# Shaping a minibinder against a 4VR domain protein

The target is a 4-vinyl reductase (4VR) domain-containing protein from Alteromonadales, possibly a single domain of it. Its site is a largely hydrophobic surface formed by several helices and a strand, bordered by loops carrying charged residues.

Target sequence: MKGSVFNALQEFVETNHGLEAWDTMLNTLDLPSQGIYTSSIKYDDSEMFSIVTYYCEALNVPASDLLRTFGEFLFSKLMPMAPSEAKKAPSLHAFLYMVDNLIHVEVKKIYADSNLPEFDYKDQSDQHLTMIYNSERKLCHLSEGLILGAAKHFGEEVSISQSKCLHEGDDACHIEVRFL

The starting minibinder, 74 residues long: QFSPLAFFRALAGLPPEGRRVFFYMLEFFFGVDFDDYDDEELEIVLEIMAAGDDEEEIEEARERLRELRERRQQ

Predicted structure:
Amino acid sequence: MKGSVFNALQEFVETNHGLEAWDTMLNTLDLPSQGIYTSSIKYDDSEMFSIVTYYCEALNVPASDLLRTFGEFLFSKLMPMAPSEAKKAPSLHAFLYMVDNLIHVEVKKIYADSNLPEFDYKDQSDQHLTMIYNSERKLCHLSEGLILGAAKHFGEEVSISQSKCLHEGDDACHIEVRFL
Amino acid sequence: QFSPLAFFRALAGLPPEGRRVFFYMLEFFFGVDFDDYDDEELEIVLEIMAAGDDEEEIEEARERLRELRERRQQ
Repeated sequence: MKGSVFNALQEFVETNHGLEAWDTMLNTLDLPSQGIYTSSIKYDDSEMFSIVTYYCEALNVPASDLLRTFGEFLFSKLMPMAPSEAKKAPSLHAFLYMVDNLIHVEVKKIYADSNLPEFDYKDQSDQHLTMIYNSERKLCHLSEGLILGAAKHFGEEVSISQSKCLHEGDDACHIEVRFL
Repeated sequence: QFSPLAFFRALAGLPPEGRRVFFYMLEFFFGVDFDDYDDEELEIVLEIMAAGDDEEEIEEARERLRELRERRQQ
């Protein structure tokens, strides 16, 4: 995972729980990085999971809730930097459809003969999108958080559930987004 | 309706850190991992995406990407 993600997590923790919360974590965990993350450098995913586990215990919250809240924060930091076409999206549905289309059409060009998990058909309508998350990282709740952050940005309400989930032994997460 | 070509043109006009933000969104929305790609490799990835349906351009750029990644592995 890139150091910029760890720096975003630090900002999230400090914004919501104060500067001491990050320092206390660093003094408690023996992280290989010692909490120094260069934005463009790749770090072991185990450091991210150790930090998340620490705050789940310290705050007495499930990992799913922590990751959703972090995803909402992360979206608010990423959207201002997005290209103008993304900022011009007329609705949440149009935005998520565009993001989903990038996987089905554009990312497949990179891996055409290859190594991507199969990206199957999705139910798509004006009222519902199925967004497929598949990674060994199992960070689908962060994906849910990003969708909630997008909903907040557009001032729209959604219902989010998973019909399949990697944490439940399925082969991918199927994130069902229903537009209200 | 969004145009992928217009989107990638706008993305190419951003500084490198803004282009990296796009790849983070792909990773976090879908789990598609580009962590092992550097800025030069990510520029070729964007060329492939901007090529539309031009199979010859896509394959030429994929070959350049493959060669670059092989050199970096030794």

At the outset, binder helix 2 laid F28, F29 and F30 against the hydrophobic part of the site. Helix 1 met target P83, E85 and L102, while helices 3 and 4 gathered around target K109. Each design was made from the best one so far, called the template, and compared with it. All structures and binding effects here were computed, not measured.

## 1. I48Q

With I48Q, in helix 3, predicted affinity decreased sharply. The isoleucine had rested against target K109 and I110, and the mutant could not be placed reliably on the target. A polar amide was probably a poor substitute against an isoleucine and the aliphatic stem of a lysine.

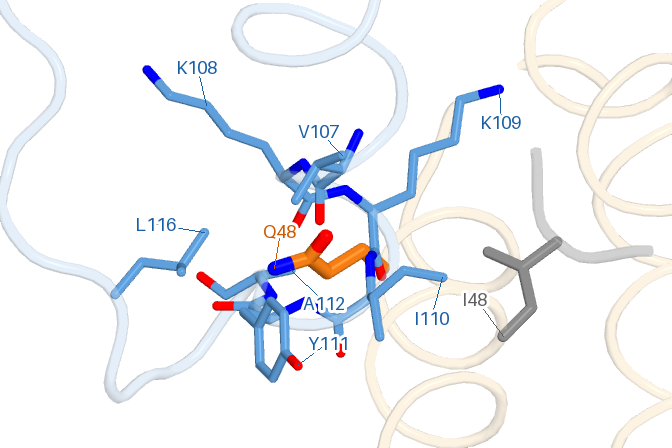
I48Q laid onto the earlier design's pose near target K109 and I110, with the old side chain gray, the new one orange and target residues blue. Dashes in these pictures mark polar contacts in a single prediction; the discussion ignores those that don't recur across predictions.

## 2. F29Y

F29Y, in helix 2, left predicted binding essentially unchanged. Tyrosine kept the packing against target L96, V99, M131, L146 and I147. It gained a hydrogen bond to the L146 backbone, but its own backbone no longer bonded to target S143, and binder M25 lost contact with target F75 and L78. These changes may have cancelled, and the template kept phenylalanine.

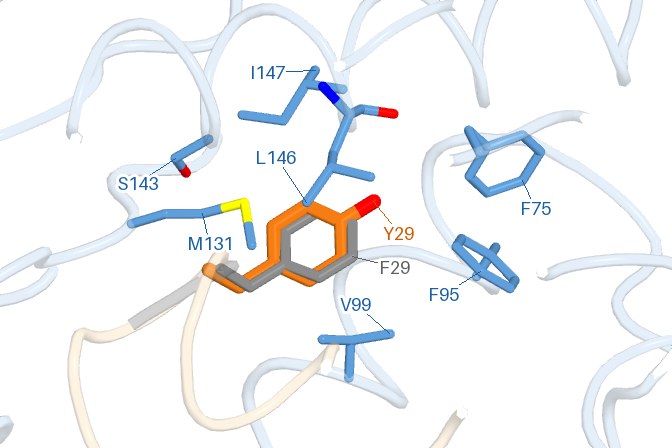
F29Y among target V99, M131, S143, L146 and I147.

## 3. Y24F + M49Y

Y24F + M49Y, in helices 2 and 3, came out behind in the prediction. Binder Y24 had hydrogen-bonded to target S4, and M49 had lain against target E106 and V107. Phenylalanine lacks the hydroxyl, and tyrosine is bulkier and stiffer than methionine, but without a trustworthy model of the complex either explanation remained a guess.

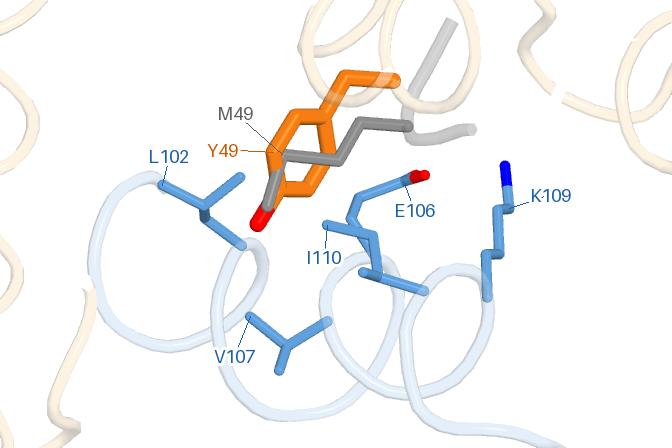
M49Y beside target E106, V107, K109 and I110.

## 4. A10M + F28W

Predicted binding was weaker with A10M + F28W. In helix 1, M10 added packing on target P83 and E85. In helix 2, W28 kept target V5 and L74 but exchanged L142 and L146 for S4 and L78. The binder also lost E27's salt bridge to target R137 and hydrogen bonds to target S4 and N134. The larger ring may have displaced helix 2, although neither mutation was tested alone.

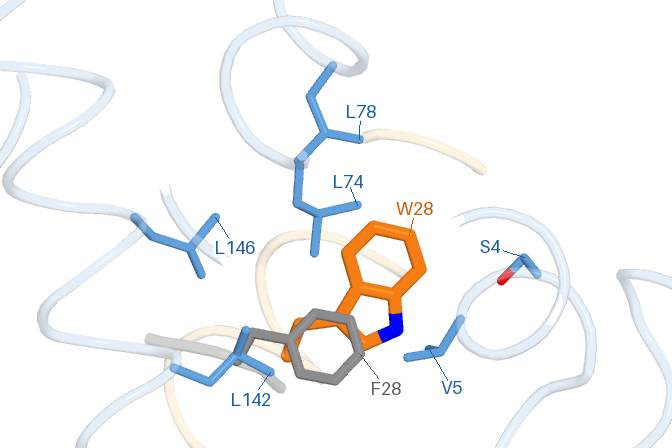
F28W with target S4, V5, L74, L78, L142 and L146.

## 5. F22L + F28R

The helix 2 pair F22L + F28R was expected to be a weaker binder. F22 had touched target L102, and F28 had sat among target V5, L74, L142 and L146. No dependable binding geometry emerged. Burying arginine's charge among those aliphatic side chains would probably be costly, though the smaller residue at position 22 could also have contributed.

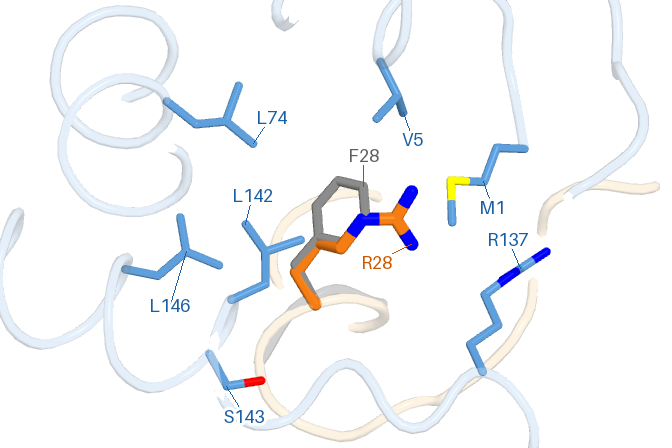
F28R with target V5, L74, R137, L142 and L146.

## 6. A6L + A10G

A6L + A10G, both in helix 1, finished about level with the template in the prediction. Despite its size, L6 only grazed target E85, against which alanine had packed. G10, like the alanine before it, made marginal contact with target P83. This edge of the interface seemed tolerant, and neither mutation was kept.

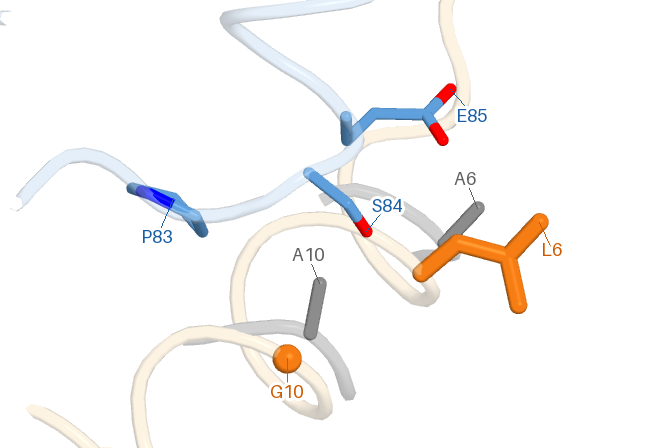
A6L and A10G near target P83, S84 and E85.

## 7. F8N

Predicted affinity hardly moved with F8N, in helix 1. The ring had covered target L102 and E106, whereas asparagine hydrogen-bonded to E106. Among other shifts, binder F34 gained packing on target I103 and V107, while D33 lost its salt bridge to target R137. The new contacts plausibly offset the losses, and the starting design remained the template.

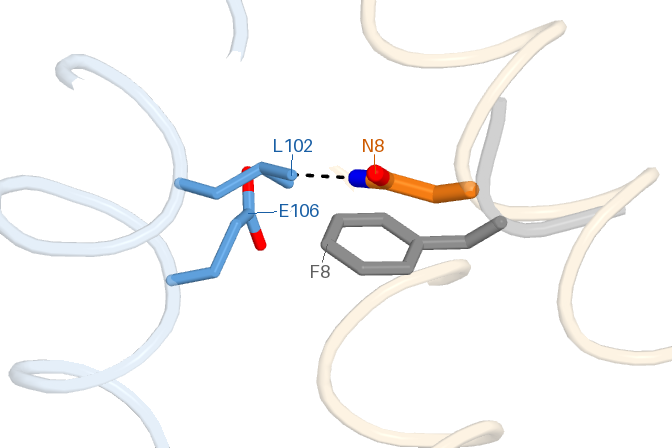
F8N next to target L102 and E106.

## 8. F2M + I58R

F2M + I58R came out far behind in the prediction. F2, in the N-terminal loop, had contacted target E85 and M98, and I58, in helix 4, had leaned on target K109. Arginine may have repelled that lysine, or the aromatic ring may have been missed. The mutant's placement was too uncertain to tell.

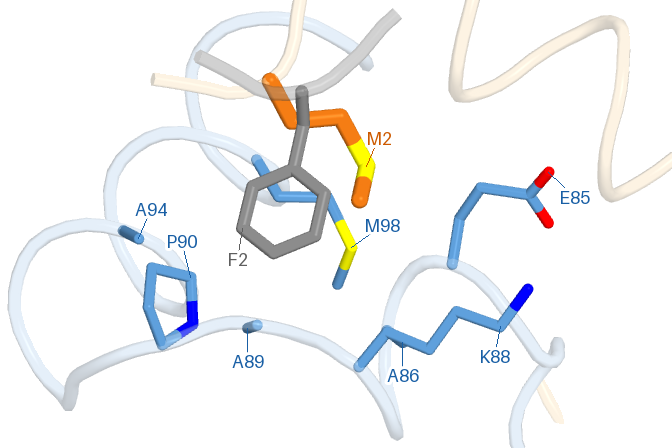
F2M near target E85, A86, A89 and M98.

## 9. V32Y + A61L

With V32Y + A61L, predicted affinity increased. In the loop after helix 2, valine had packed only on target I103. Tyrosine kept that contact, reached target V107 and hydrogen-bonded to H104, suiting a patch with both nonpolar and polar groups. Position 61, in helix 4, had no persistent target contact before or after. Y32 was the likelier contributor, but an effect of L61 on the binder's fold could not be excluded. This design became the template.

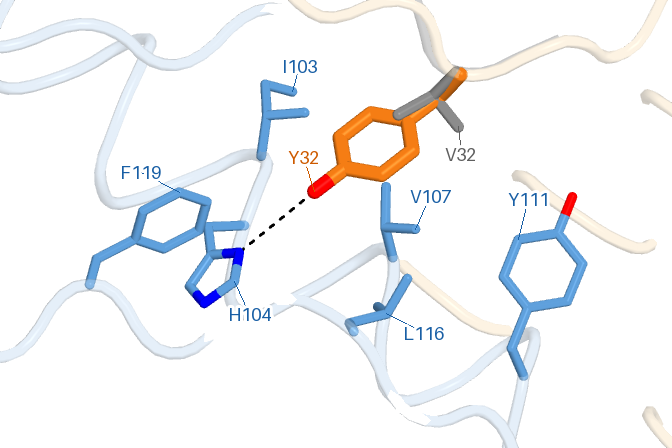
V32Y with target I103, H104 and V107.

## 10. D35E + V45Y

The modelled interface deteriorated with D35E + V45Y. Loop residue E35 kept the salt bridge to target R137 and added a hydrogen bond to the target K2 backbone, but its charge stayed close to target D45. In helix 3, Y45 retained target I110 and hydrogen-bonded to E106. Elsewhere, binder E27 lost its salt bridge to R137, and P4 and F22 lost packing on target L102 and I103, perhaps outweighing the new bonds.

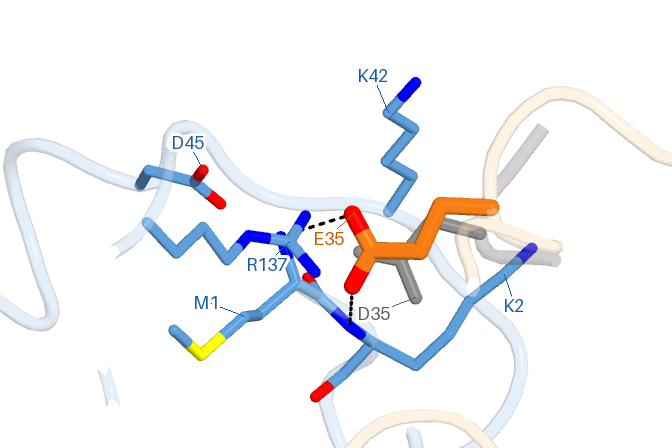
D35E among target M1, K2, K42, D45 and R137.

## 11. L14W + R20K

L14W + R20K gave weaker predicted binding. Loop residue L14 had only brushed target M81, whereas tryptophan settled on target P83 and E85. Binder F7 lost its hold on target P83 and L102, suggesting that the rings competed for space. In helix 2, K20 also gave up most of arginine's contact with target S40, so either mutation could have been responsible.

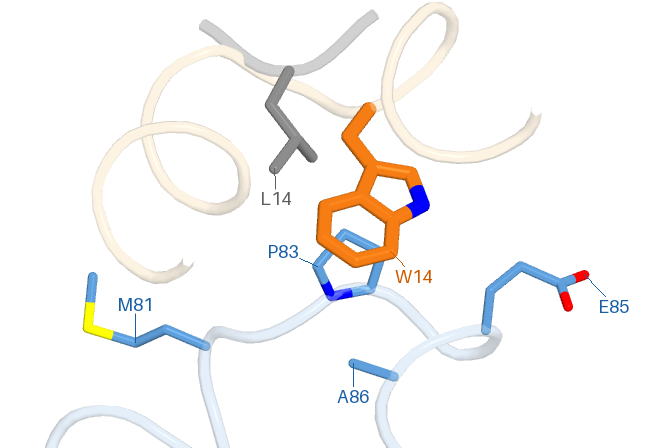
L14W beside target M81, P83, E85 and A86.

## 12. F8A

Predicted affinity decreased with F8A. Alanine no longer reached target L102 or E106, and binder F2 and P4 also came away from L102. Since asparagine had been tolerated on the earlier template, position 8 seemed to need a side chain able to engage the target, whether by packing or by hydrogen bonding.

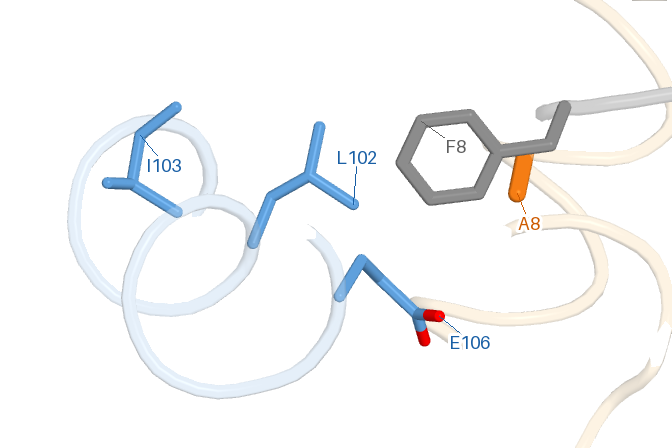
F8A near target L102, I103 and E106.

## 13. V21A

V21A, in helix 2, came out ahead in the prediction. Valine had touched target L78 and M81, while alanine kept only M81, and nothing was gained elsewhere. The contacts did not explain the result, although a smaller side chain might ease crowding, and alanine favors a helix more than valine does. The mutation joined the template.

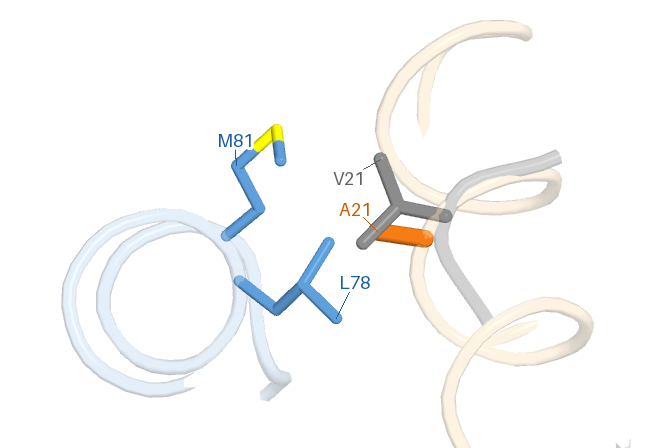
V21A with target L78 and M81.

## 14. Y24I + D35S

The modelled interface improved with Y24I + D35S. In helix 2, I24 gave up target K2 and the hydrogen bond to S4 but kept V5 and L78, natural partners for an aliphatic side chain. Loop residue S35 replaced the salt bridge to target R137 with a hydrogen bond and removed a negative charge near target D45. Binder M25 and F28 gained contacts with target M79 and M1, respectively. Reduced repulsion and a closer fit may both have helped, and the pair was carried forward.

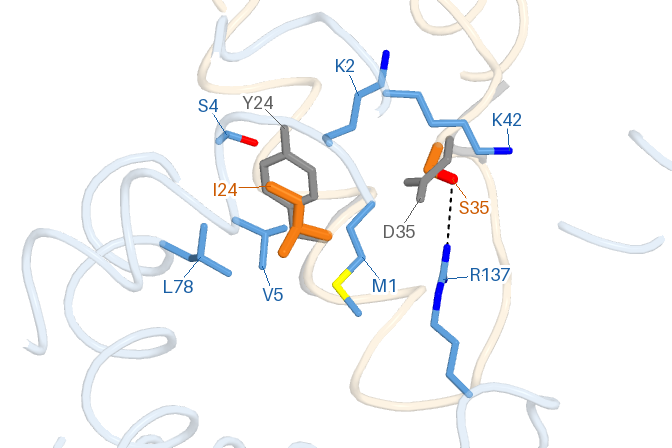
Y24I and D35S with target M1, K2, S4, V5, L78 and R137.

## 15. P4S + A10V

The design carrying P4S + A10V, both in helix 1, was expected to be a weaker binder. Proline had packed against target L102, which serine scarcely reached, while V10 made firmer contact with target P83. Lost hydrophobic packing or valine's modest helix propensity could have accounted for this, and the template was retained.

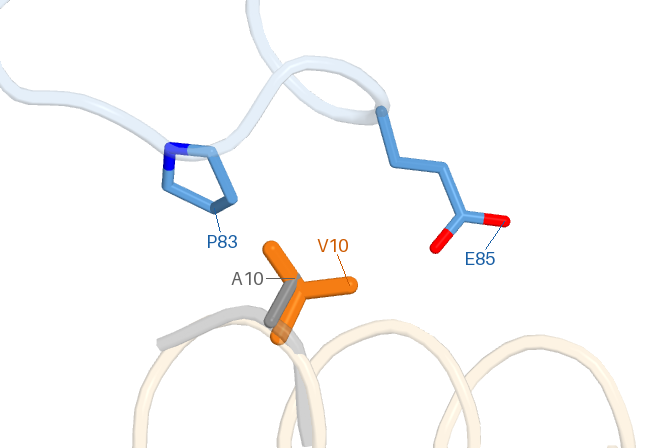
A10V beside target P83 and E85.

## 16. L11R + Y37Q

Predicted binding was much weaker with L11R + Y37Q. In helix 1, R11 still lay against target P83, and loop residue Q37 preserved the backbone hydrogen bond to target K2. Binder F2 exchanged target L102 for A89, amid other shifts around helix 1. The contacts did not explain so large a drop, though replacing leucine and tyrosine with more polar residues may have disturbed the binder's own packing.

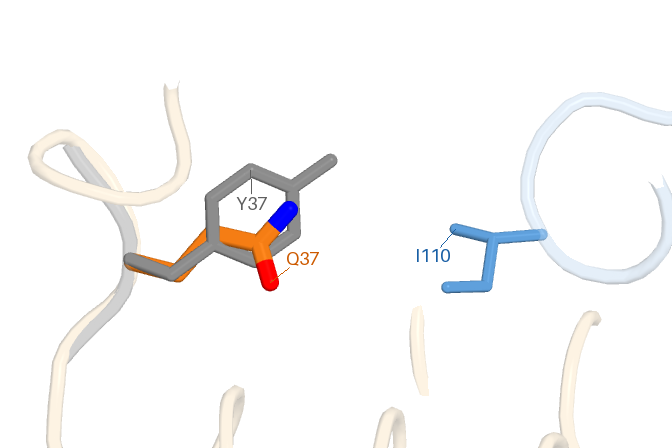
Y37Q with target I110.

## The final design

Design 14 was the best overall, carrying V21A + Y24I + V32Y + D35S + A61L. Its predicted binding was far stronger than the starting design's, and its interface was modelled with confidence.

Final sequence: QFSPLAFFRALAGLPPEGRRAFFIMLEFFFGYDFSDYDDEELEIVLEIMAAGDDEEEIEELRERLRELRERRQQ

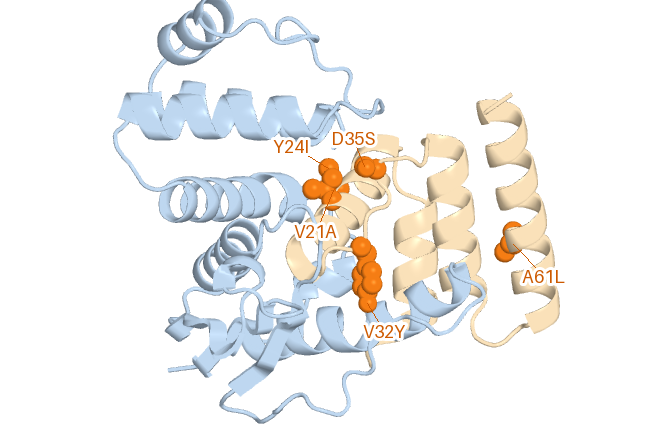
The whole final complex, with the target pale blue, the binder pale orange and side chains that differ from the start as orange spheres.

## What this target wants from a binder

The predictions favored a hydrophobic helix 2 at the center of the interface, with F28 against target V5, L74 and L142, F29 against target L96, L146 and I147, and F30 against target V99 and I103. Tyrosine was tolerated at binder position 29, and alanine was preferred to valine at 21. As parts of paired mutations, the predictions also favored an aliphatic residue at 24, a tyrosine at 32 reaching target H104 and V107, and a small, neutral hydrogen-bonding residue at 35. Binder E27 and D33 supplied the acidic partners for target R137.

On the flanks, the favored design kept binder F2, P4, F7 and L11 nonpolar around target P83, M98 and L102, and likewise V45, I48 and I58 around target K109 and I110. Binder position 8 accepted phenylalanine or asparagine.

The predictions argued most directly against glutamine at 48 and alanine at 8. With less certainty, because the mutations came in pairs, they disfavored tryptophan or arginine at 28, arginine at 11 or 58, and large aromatics at 14, 45 or 49. Extra contacts at the rim did not by themselves bring stronger predicted binding, particularly when established ones were lost.